# Mutating a nanobody against a DUF4174 domain-containing protein

The surface covered by this nanobody was made up of a stretch of helix, neighboring strands and their connecting loops. It mixed aliphatic side chains with aspartates and with glycines, whose lack of a side chain can leave the backbone accessible. The target was a DUF4174 domain-containing protein from Planctomycetota. All structures and binding effects described here were predicted by computation, and none was measured in a laboratory.

Target sequence: MRIRAAGVASIAAALLCGCHGSDPEPRTDAGRRGAKEAVMSESDRSTTDRLVDRWRWRHRLLVVRSDRDALLAEQASLVESREAAWVDREMKLVLLTTDGGLVVDRFVDGGPVGESFSSGVEHLLVDRYGLESGHQGIAAALVGKDGGVKARWSELVDPEAVFDLVDAMPMRIREVRETEE

Starting nanobody sequence: QVQLVESGGGLVQAGGSLRLSCAASGRTFRILTMGWFRQAPGKEREFVAAIIWFSGSTYYADSVKGRFTISRDNAKNTVYLQMNSLKPEDTAVYYCAASERWTADLGPSIFDYWGQGTQVTVSS

The two are predicted to dock like this:
Amino acid sequence: MRIRAAGVASIAAALLCGCHGSDPEPRTDAGRRGAKEAVMSESDRSTTDRLVDRWRWRHRLLVVRSDRDALLAEQASLVESREAAWVDREMKLVLLTTDGGLVVDRFVDGGPVGESFSSGVEHLLVDRYGLESGHQGIAAALVGKDGGVKARWSELVDPEAVFDLVDAMPMRIREVRETEE
Amino acid sequence: QVQLVESGGGLVQAGGSLRLSCAASGRTFRILTMGWFRQAPGKEREFVAAIIWFSGSTYYADSVKGRFTISRDNAKNTVYLQMNSLKPEDTAVYYCAASERWTADLGPSIFDYWGQGTQVTVSS
């Protein structure tokens, strides 16, 4: 019997996931083989590892996946309207599409700016954070500084809901206390 | 910085086809939107087509819908404009443009980088 889990990557280390990749040179050995089987380049894995390492212990993430650019743009606009509070909590917005993604660095007049990445990296992040359901509609995960998923949504995320969750976290409470001292 | 180099322009008879290419180099990971504009003599530069780099979503001016197709090759950092069923009114210098912003505002002011342009001439 084959069991597939669509949980968060490293969600309490209790769930499992799968992956899918773009088409560069390296071959994979997944259940279906050939040139198209879950082909993810060594560059895609290296880029994913570098991003995750950059975030760990430095940033909380809101990772949002959608097949609809309009929903991702609206999510970015909601975050922009709260940018100061977002930055104060050391948040990063990560947007995932069917064809790649974007790590938002900041907002400038007229929209978000940041670093784009390939569909191979997108697939690895979907697998890591358990966002497979976002291939139709929208799915989101709040990821703590420890890399664990702390909350999930199947709709556009109100930044204030994120702030309420973050502000209740022990690490955030300690951060605020140390700043006041 | 980002540099954009267009190619593929030329002279073609009405009803014909051309494919323009635009290769991006430099800090290309910062590009979120690429597109094509055109300028006929004595007229303002006008939007033709755009593609959102990381999602592949495309947008077209009404005057070219159904005749022109924008596409991308992420591995080559290159965007293409396939122009079919060309008309004399399509005669212009075509410019590749790129923006560091993801935006639905496709006016020229949001584009940070521009190519030198390539001439397309459609004869009747």

Residues are numbered sequentially along each chain, with no antibody numbering scheme.

In the starting model, the binder used all three complementarity-determining loops (CDRs). In CDR1, F29 lay by target E115 and S116, and L32 rested on target L102 and V113. In CDR2, F54 covered target T97, G101 and L102, while S55 and S57 hydrogen-bonded to target D69. In CDR3, R101 met target V108 and D109, and W102 sat among the target's helix, L95 and P112. Each mutant was made from the running best and compared with it.

## Mutant 1: A104L

Replacing alanine with leucine at CDR3 position 104 was predicted to improve binding. The alanine had made no lasting contact, whereas the leucine reached A73 on the target helix, probably burying more nonpolar surface. Elsewhere, binder Y59 gained a hydrogen bond to target D69, and binder F29 lost its hydrogen bonds to target S116. A104L was carried forward.

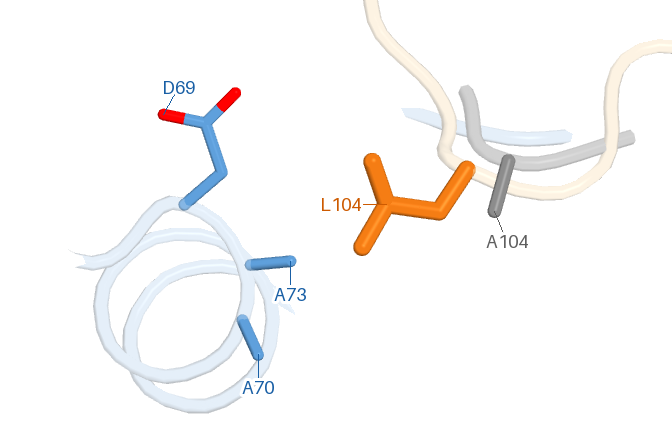
A104L beside target D69, A70 and A73, with the old side chain in gray, the new one in orange and target residues in blue. The close-ups each come from a single predicted structure, whose polar contacts are dashed; some don't hold up in repeat predictions, and the text doesn't count them.

## Mutant 2: S55T

With threonine in place of serine at CDR2 position 55, the mutant ranked about level with the running best. Threonine kept the hydrogen bond to target D69 and the contact with T97, and also packed against D69. The pose shifted: binder F54 traded its contacts with target T97 for packing on G100, and binder T103 lost its hydrogen bond to the target G110 backbone. Gains and losses may have canceled, and serine stayed.

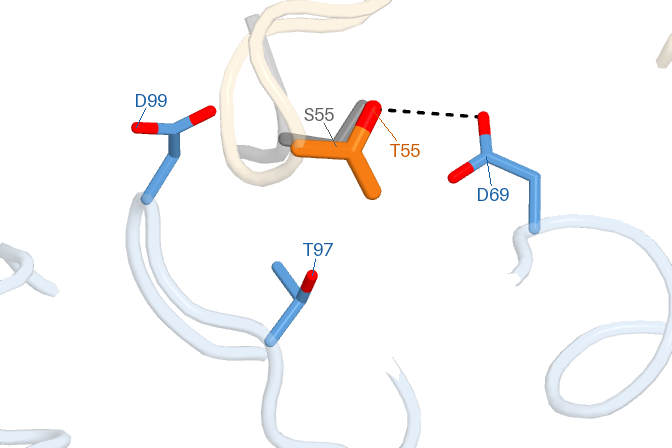
S55T with target D69, T97 and D99, the old binder laid onto the new pose.

## Mutant 3: E100P

The CDR3 mutation E100P left predicted binding essentially unchanged. The glutamate had only grazed target P112, V113 and G114, and proline similarly brushed P112 and V113. The binder moved, losing the hydrogen bond from its F54 to target T97 and the contact of its W102 with target D69. Neither the charge nor the backbone freedom of glutamate seemed important here. The mutation was not kept.

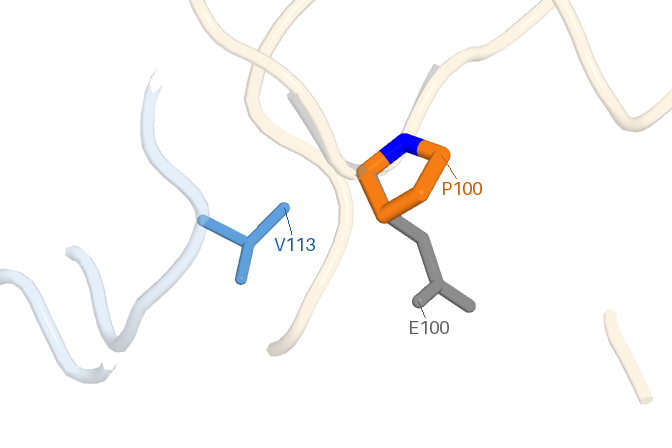
E100P next to target V113.

## Mutant 4: L32F

Changing CDR1 leucine 32 to phenylalanine had a strongly negative predicted effect. Leucine had packed against target L102 and V113, but the mutant could not be placed on the target with confidence. Both side chains are hydrophobic, so the likely problem was shape, with a rigid ring too large for the space. Leucine was retained.

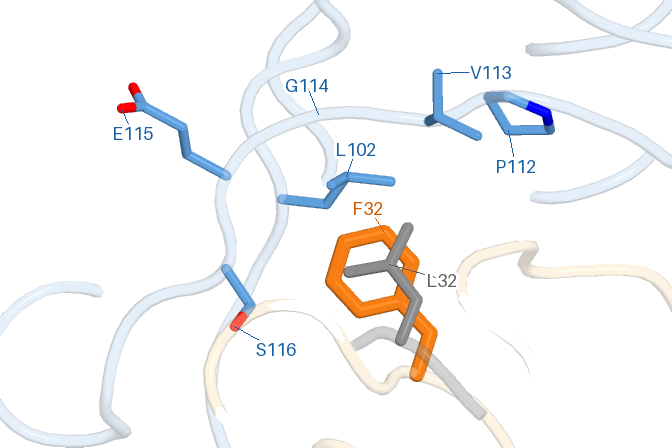
L32F among target L102, P112, V113, G114, E115 and S116.

## Mutant 5: L32K

The mutant with lysine at the same position ranked far lower than the running best. No reliable pose emerged, so there were no new contacts to inspect. A charged amino group is costly to remove from water, and the nonpolar target residues L102 and V113 presumably offered nothing in return. The mutation was dropped.

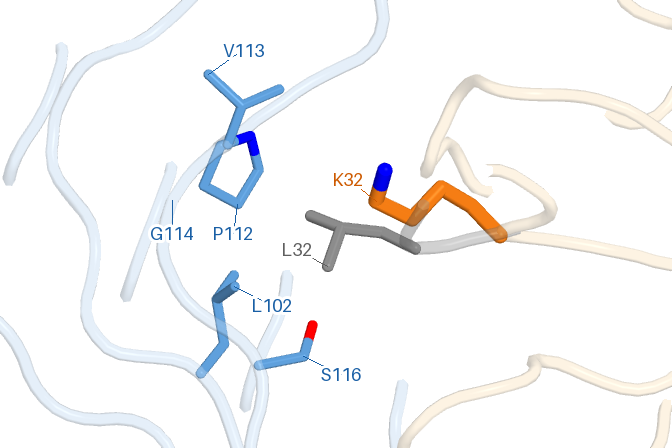
L32K with target L102, P112, V113, G114 and S116.

## Mutant 6: R101D

Swapping arginine for aspartate at CDR3 position 101 was predicted to impair binding severely. Arginine had lain against target V108 and V113 and hydrogen-bonded to the backbone of D109; the mutant had no dependable binding mode. Aspartate was probably too short to reproduce those contacts, and its negative charge may have been unwelcome near target D109. Arginine remained.

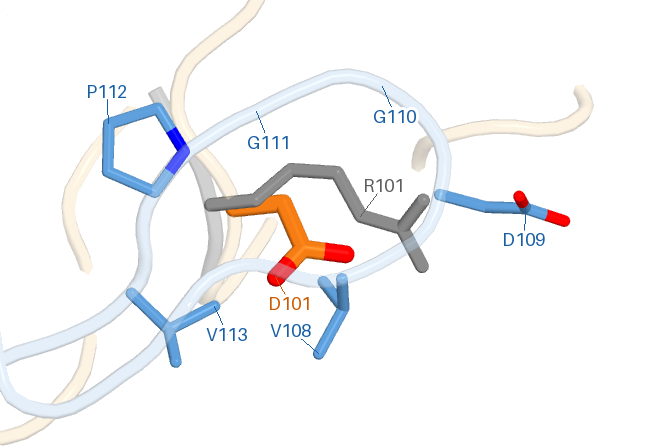
R101D laid onto the earlier design's pose, with target V108 through V113.

## Mutant 7: W102F

With phenylalanine replacing tryptophan at CDR3 position 102, the nanobody was expected to be a stronger binder. The smaller ring kept tryptophan's contacts with target D69, L72, A73, L95 and P112, and added the target's own L102. The backbone-to-backbone hydrogen bond with target P112 survived.

Phenylalanine seemed to fit this largely hydrophobic site better, even though hydrogen bonds from binder F54 to target T97 and from binder T103 to target G110 disappeared. W102F joined A104L in the running best.

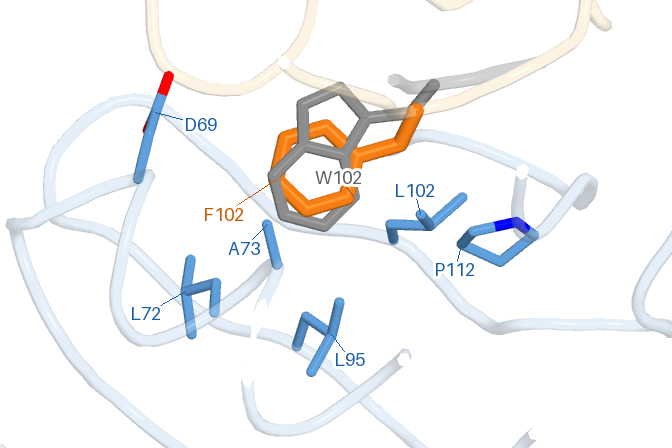
W102F surrounded by target D69, L72, A73, L95, L102 and P112.

## Mutant 8: L32Q

Glutamine at CDR1 position 32 ranked lower than the leucine of the running best. In a shifted pose, it still touched target L102 and formed a hydrogen bond to the G114 backbone, but it lost the packing on V113. The new bond apparently did not repay the lost hydrophobic contact, perhaps because an amide already bonds well to water. Leucine stayed.

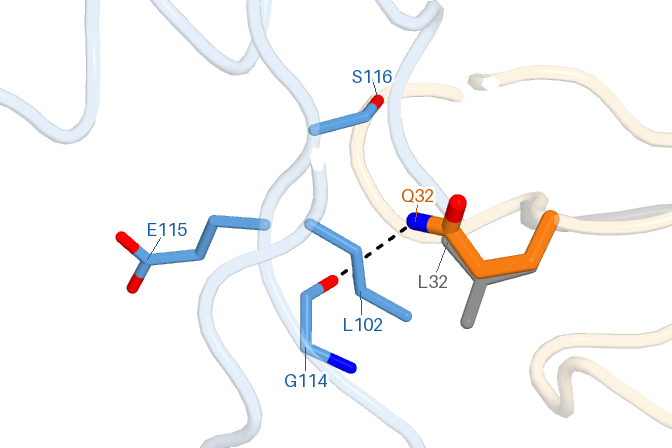
L32Q with target L102, G114, E115 and S116, the old binder laid onto the new pose.

## Mutant 9: F29T

The predicted effect of F29T, in CDR1, was neutral. In the running best, the phenylalanine only skimmed target S116, and threonine made similarly faint contact with G114, E115 and S116. A large aromatic residue near the interface thus appeared to contribute little when it was not packed against the target. The mutation was not adopted.

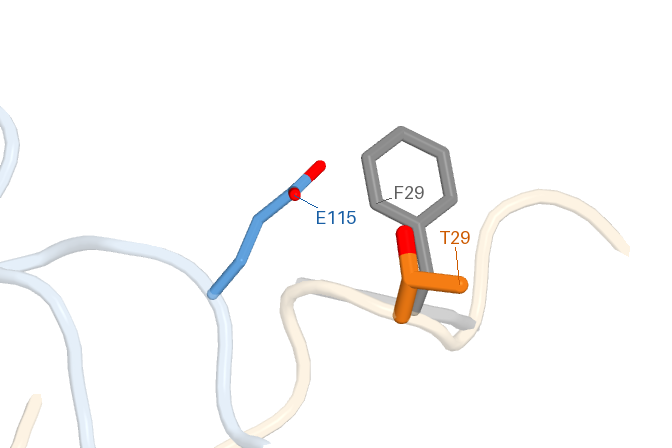
F29T near target E115.

## Mutant 10: L32I

Exchanging CDR1 leucine 32 for its isomer isoleucine was predicted to impair binding. The contact with target L102 persisted, but the one with V113 was lost. Isoleucine branches closer to the backbone, which may have kept it from spanning both residues despite its matching size and hydrophobicity. The running best kept leucine.

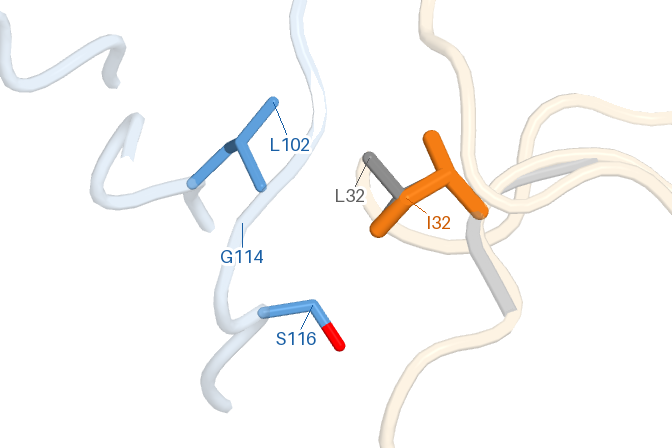
L32I with target L102, G114 and S116, the old binder laid onto the new pose.

## Mutant 11: S55N

The CDR2 mutant S55N was expected to be a much weaker binder. Asparagine preserved the hydrogen bond to target D69 and the packing on T97, and also reached D99. Binder F54 and R101 gained contacts with target S116 and G111, respectively, but F54 lost its backbone-to-backbone hydrogen bond with target G100.

Since threonine had been tolerated, the longer amide may have disturbed the neighboring backbone, although the contacts did not clearly account for so large a drop. Serine was retained.

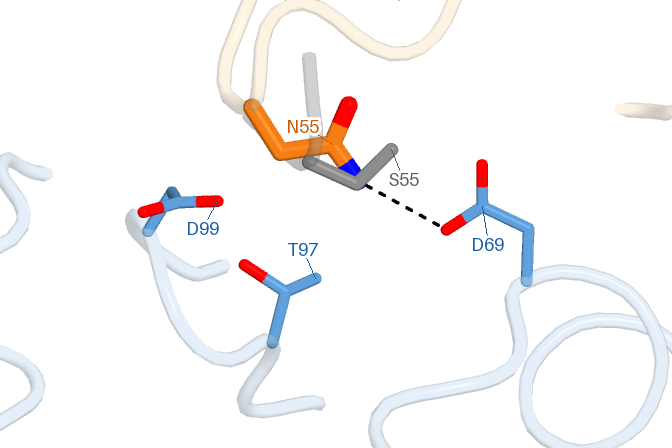
S55N beside target D69, T97 and D99.

## Mutant 12: R30S

Shortening CDR1 arginine 30 to serine made no appreciable difference to the ranking. Arginine had formed a salt bridge with target D105, while serine made no persistent contact. The bridge may have been worth little because water competes for such charges, or because the like-charged target R106 lay nearby. The running best was unchanged.

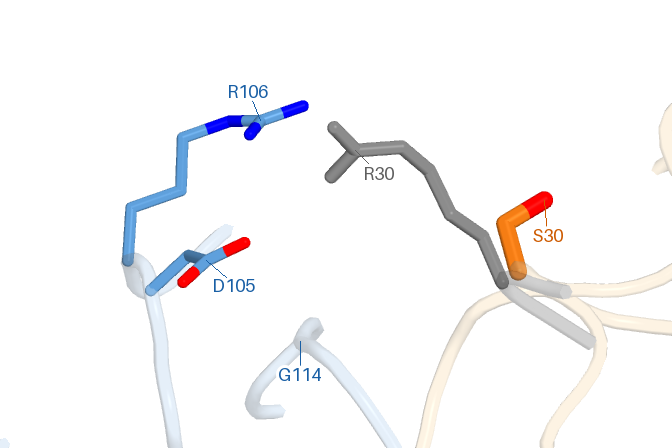
R30S with target D105, R106 and G114.

## Mutant 13: L32F

Phenylalanine was tried again at position 32, now in the design carrying W102F, and ranked far lower. Leucine's packing on target L102 and V113 once more gave way to a model without a trustworthy pose. The smaller ring in CDR3 had apparently made no room for a larger residue in CDR1, and the mutation was discarded.

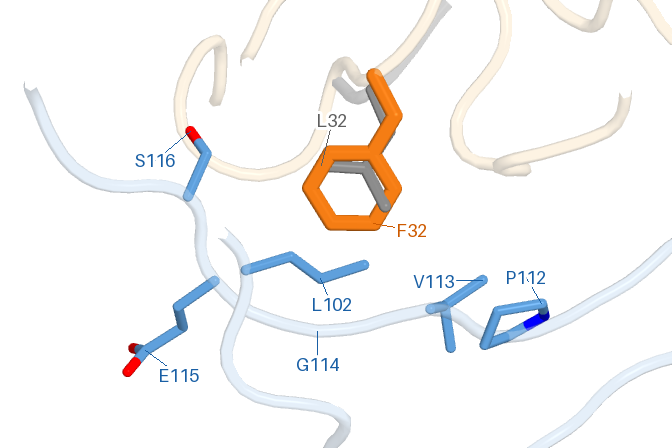
L32F with target L102 and P112 through S116.

## Mutant 14: F54E

Glutamate in place of CDR2 phenylalanine 54 had a large negative predicted effect. The phenylalanine had packed against target L72, T97, G100, G101 and L102, with its backbone hydrogen-bonded to that of G100. The mutant's placement was uncertain. A flat ring can lie closely over glycines and nearby leucines, a role that a flexible, charged side chain probably could not fill. Phenylalanine stayed.

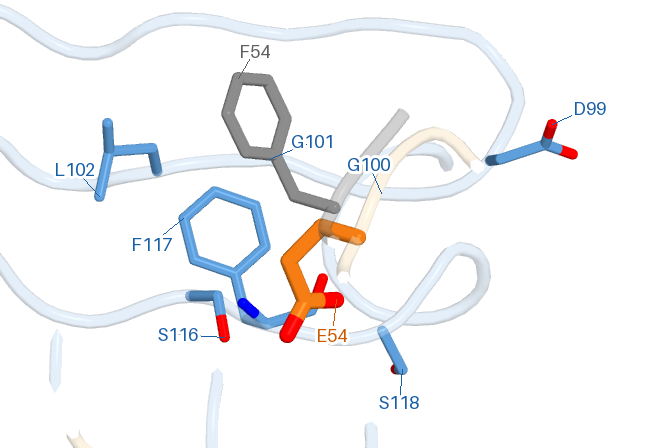
F54E laid onto the earlier design's pose, with target D99 through L102 and S116 through S118.

## Mutant 15: S57L

Putting leucine at CDR2 position 57 gave a design expected to be a weaker binder. Serine's hydrogen bond to target D69 became a packing contact. Binder I52 also came against D69, and binder L104 lost its contact with target A73. Crowding a carboxylate with nonpolar groups while removing a hydrogen-bond donor was a plausible cause. The mutation was set aside.

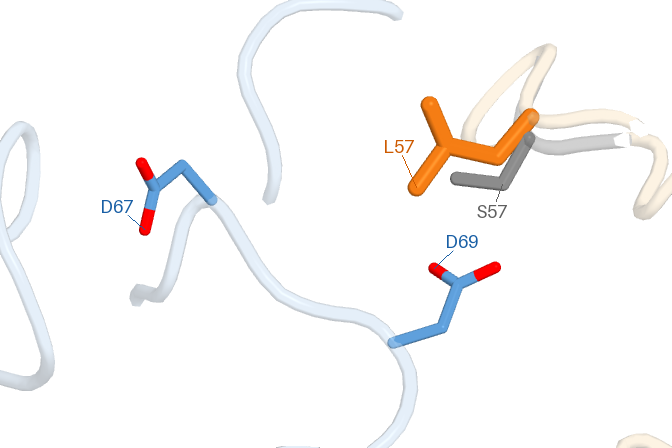
S57L near target D67 and D69.

## Mutant 16: F102V

Valine at CDR3 position 102 was predicted to impair binding greatly. Phenylalanine had bridged the target helix and target L95, L102 and P112, whereas the valine mutant found no convincing pose. Tryptophan and phenylalanine had both been accommodated, so valine was probably too short to fill the site. Phenylalanine was kept.

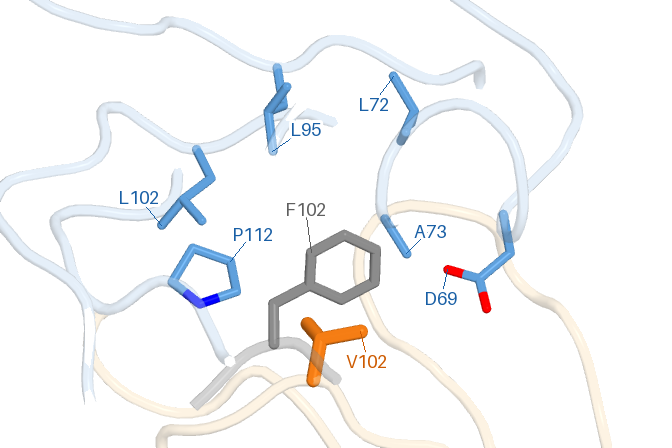
F102V among target D69, L72, A73, L95, L102 and P112.

## Mutant 17: Y59F

The CDR2 mutant Y59F ranked about the same as the running best. Removing the hydroxyl abolished the hydrogen bond to target D69 and left the ring without a stable contact. That bond appeared dispensable, possibly because binder S55 and S57 still served the same carboxylate. Tyrosine remained.

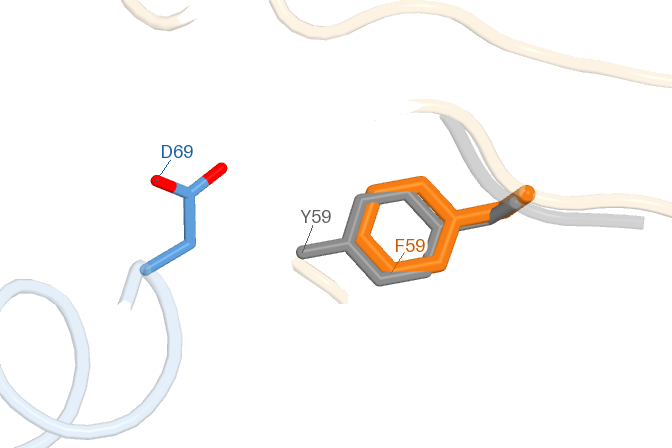
Y59F next to target D69.

## Mutant 18: F54T

With threonine at CDR2 position 54, the predicted effect was strongly negative. Phenylalanine's broad contact with target L72, T97 and G100 through L102 was replaced by an unresolved binding mode. Threonine is uncharged, so this result and F54E together suggested that losing the large nonpolar ring was damaging in itself. The mutation was not carried forward.

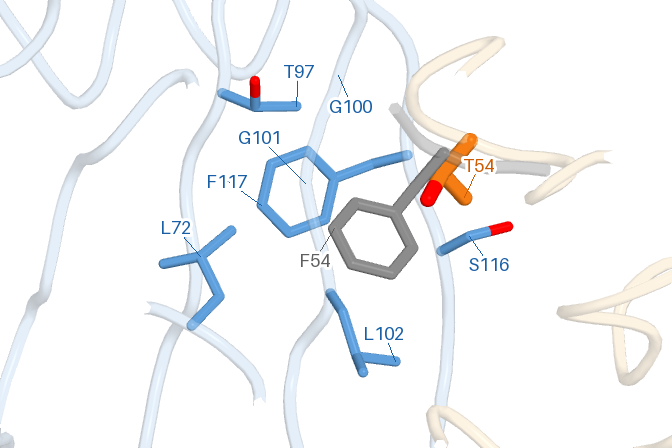
F54T laid onto the earlier design's pose, with target L72, T97, G100, G101, L102, S116 and F117.

## The final design

The best design overall carried A104L and W102F. It ranked far higher than the starting nanobody, and its interface was predicted with confidence.

Final nanobody sequence: QVQLVESGGGLVQAGGSLRLSCAASGRTFRILTMGWFRQAPGKEREFVAAIIWFSGSTYYADSVKGRFTISRDNAKNTVYLQMNSLKPEDTAVYYCAASERFTLDLGPSIFDYWGQGTQVTVSS

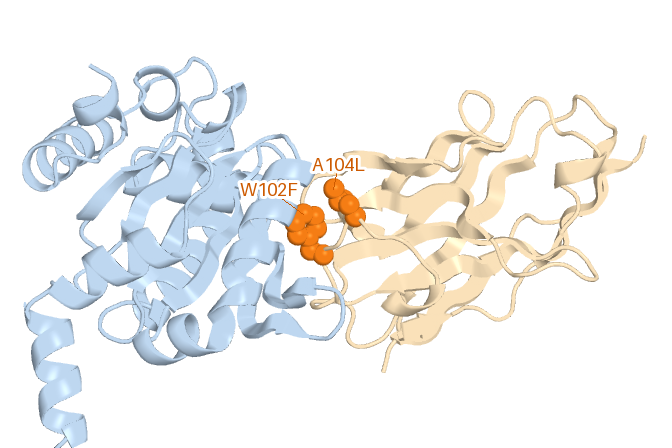
The whole final complex, with the target in pale blue, the binder in pale orange and the side chains changed by A104L and W102F as orange spheres.

## What this target wanted from a binder

The predictions favored closely fitted hydrophobic side chains around target L102, which binder L32, F54 and F102 all touched. Binder position 102 did best with phenylalanine, ahead of tryptophan and far ahead of valine. Position 54 favored its aromatic ring, and position 32 favored leucine over every alternative tried, even isoleucine. Leucine at position 104 extended the packing along the target helix, finally covering D69, A70 and A73.

Around this core, the predictions favored small hydroxyl-bearing residues facing target D69: serine or threonine at binder position 55, and serine at 57. They also favored arginine over aspartate at binder position 101, where it lay along target V108 and G110 and bonded to the D109 backbone. Binder positions 29, 30, 59 and 100 each tolerated the one substitution tested.

The changes to avoid, by these predictions, were polar or charged residues at binder positions 32 and 54, extra bulk or altered branching at 32, a small residue at 102, an acid at 101, asparagine at 55 and leucine at 57. Side-chain fit was a better guide to predicted binding than the mere gain of a hydrogen bond or the presence of a salt bridge.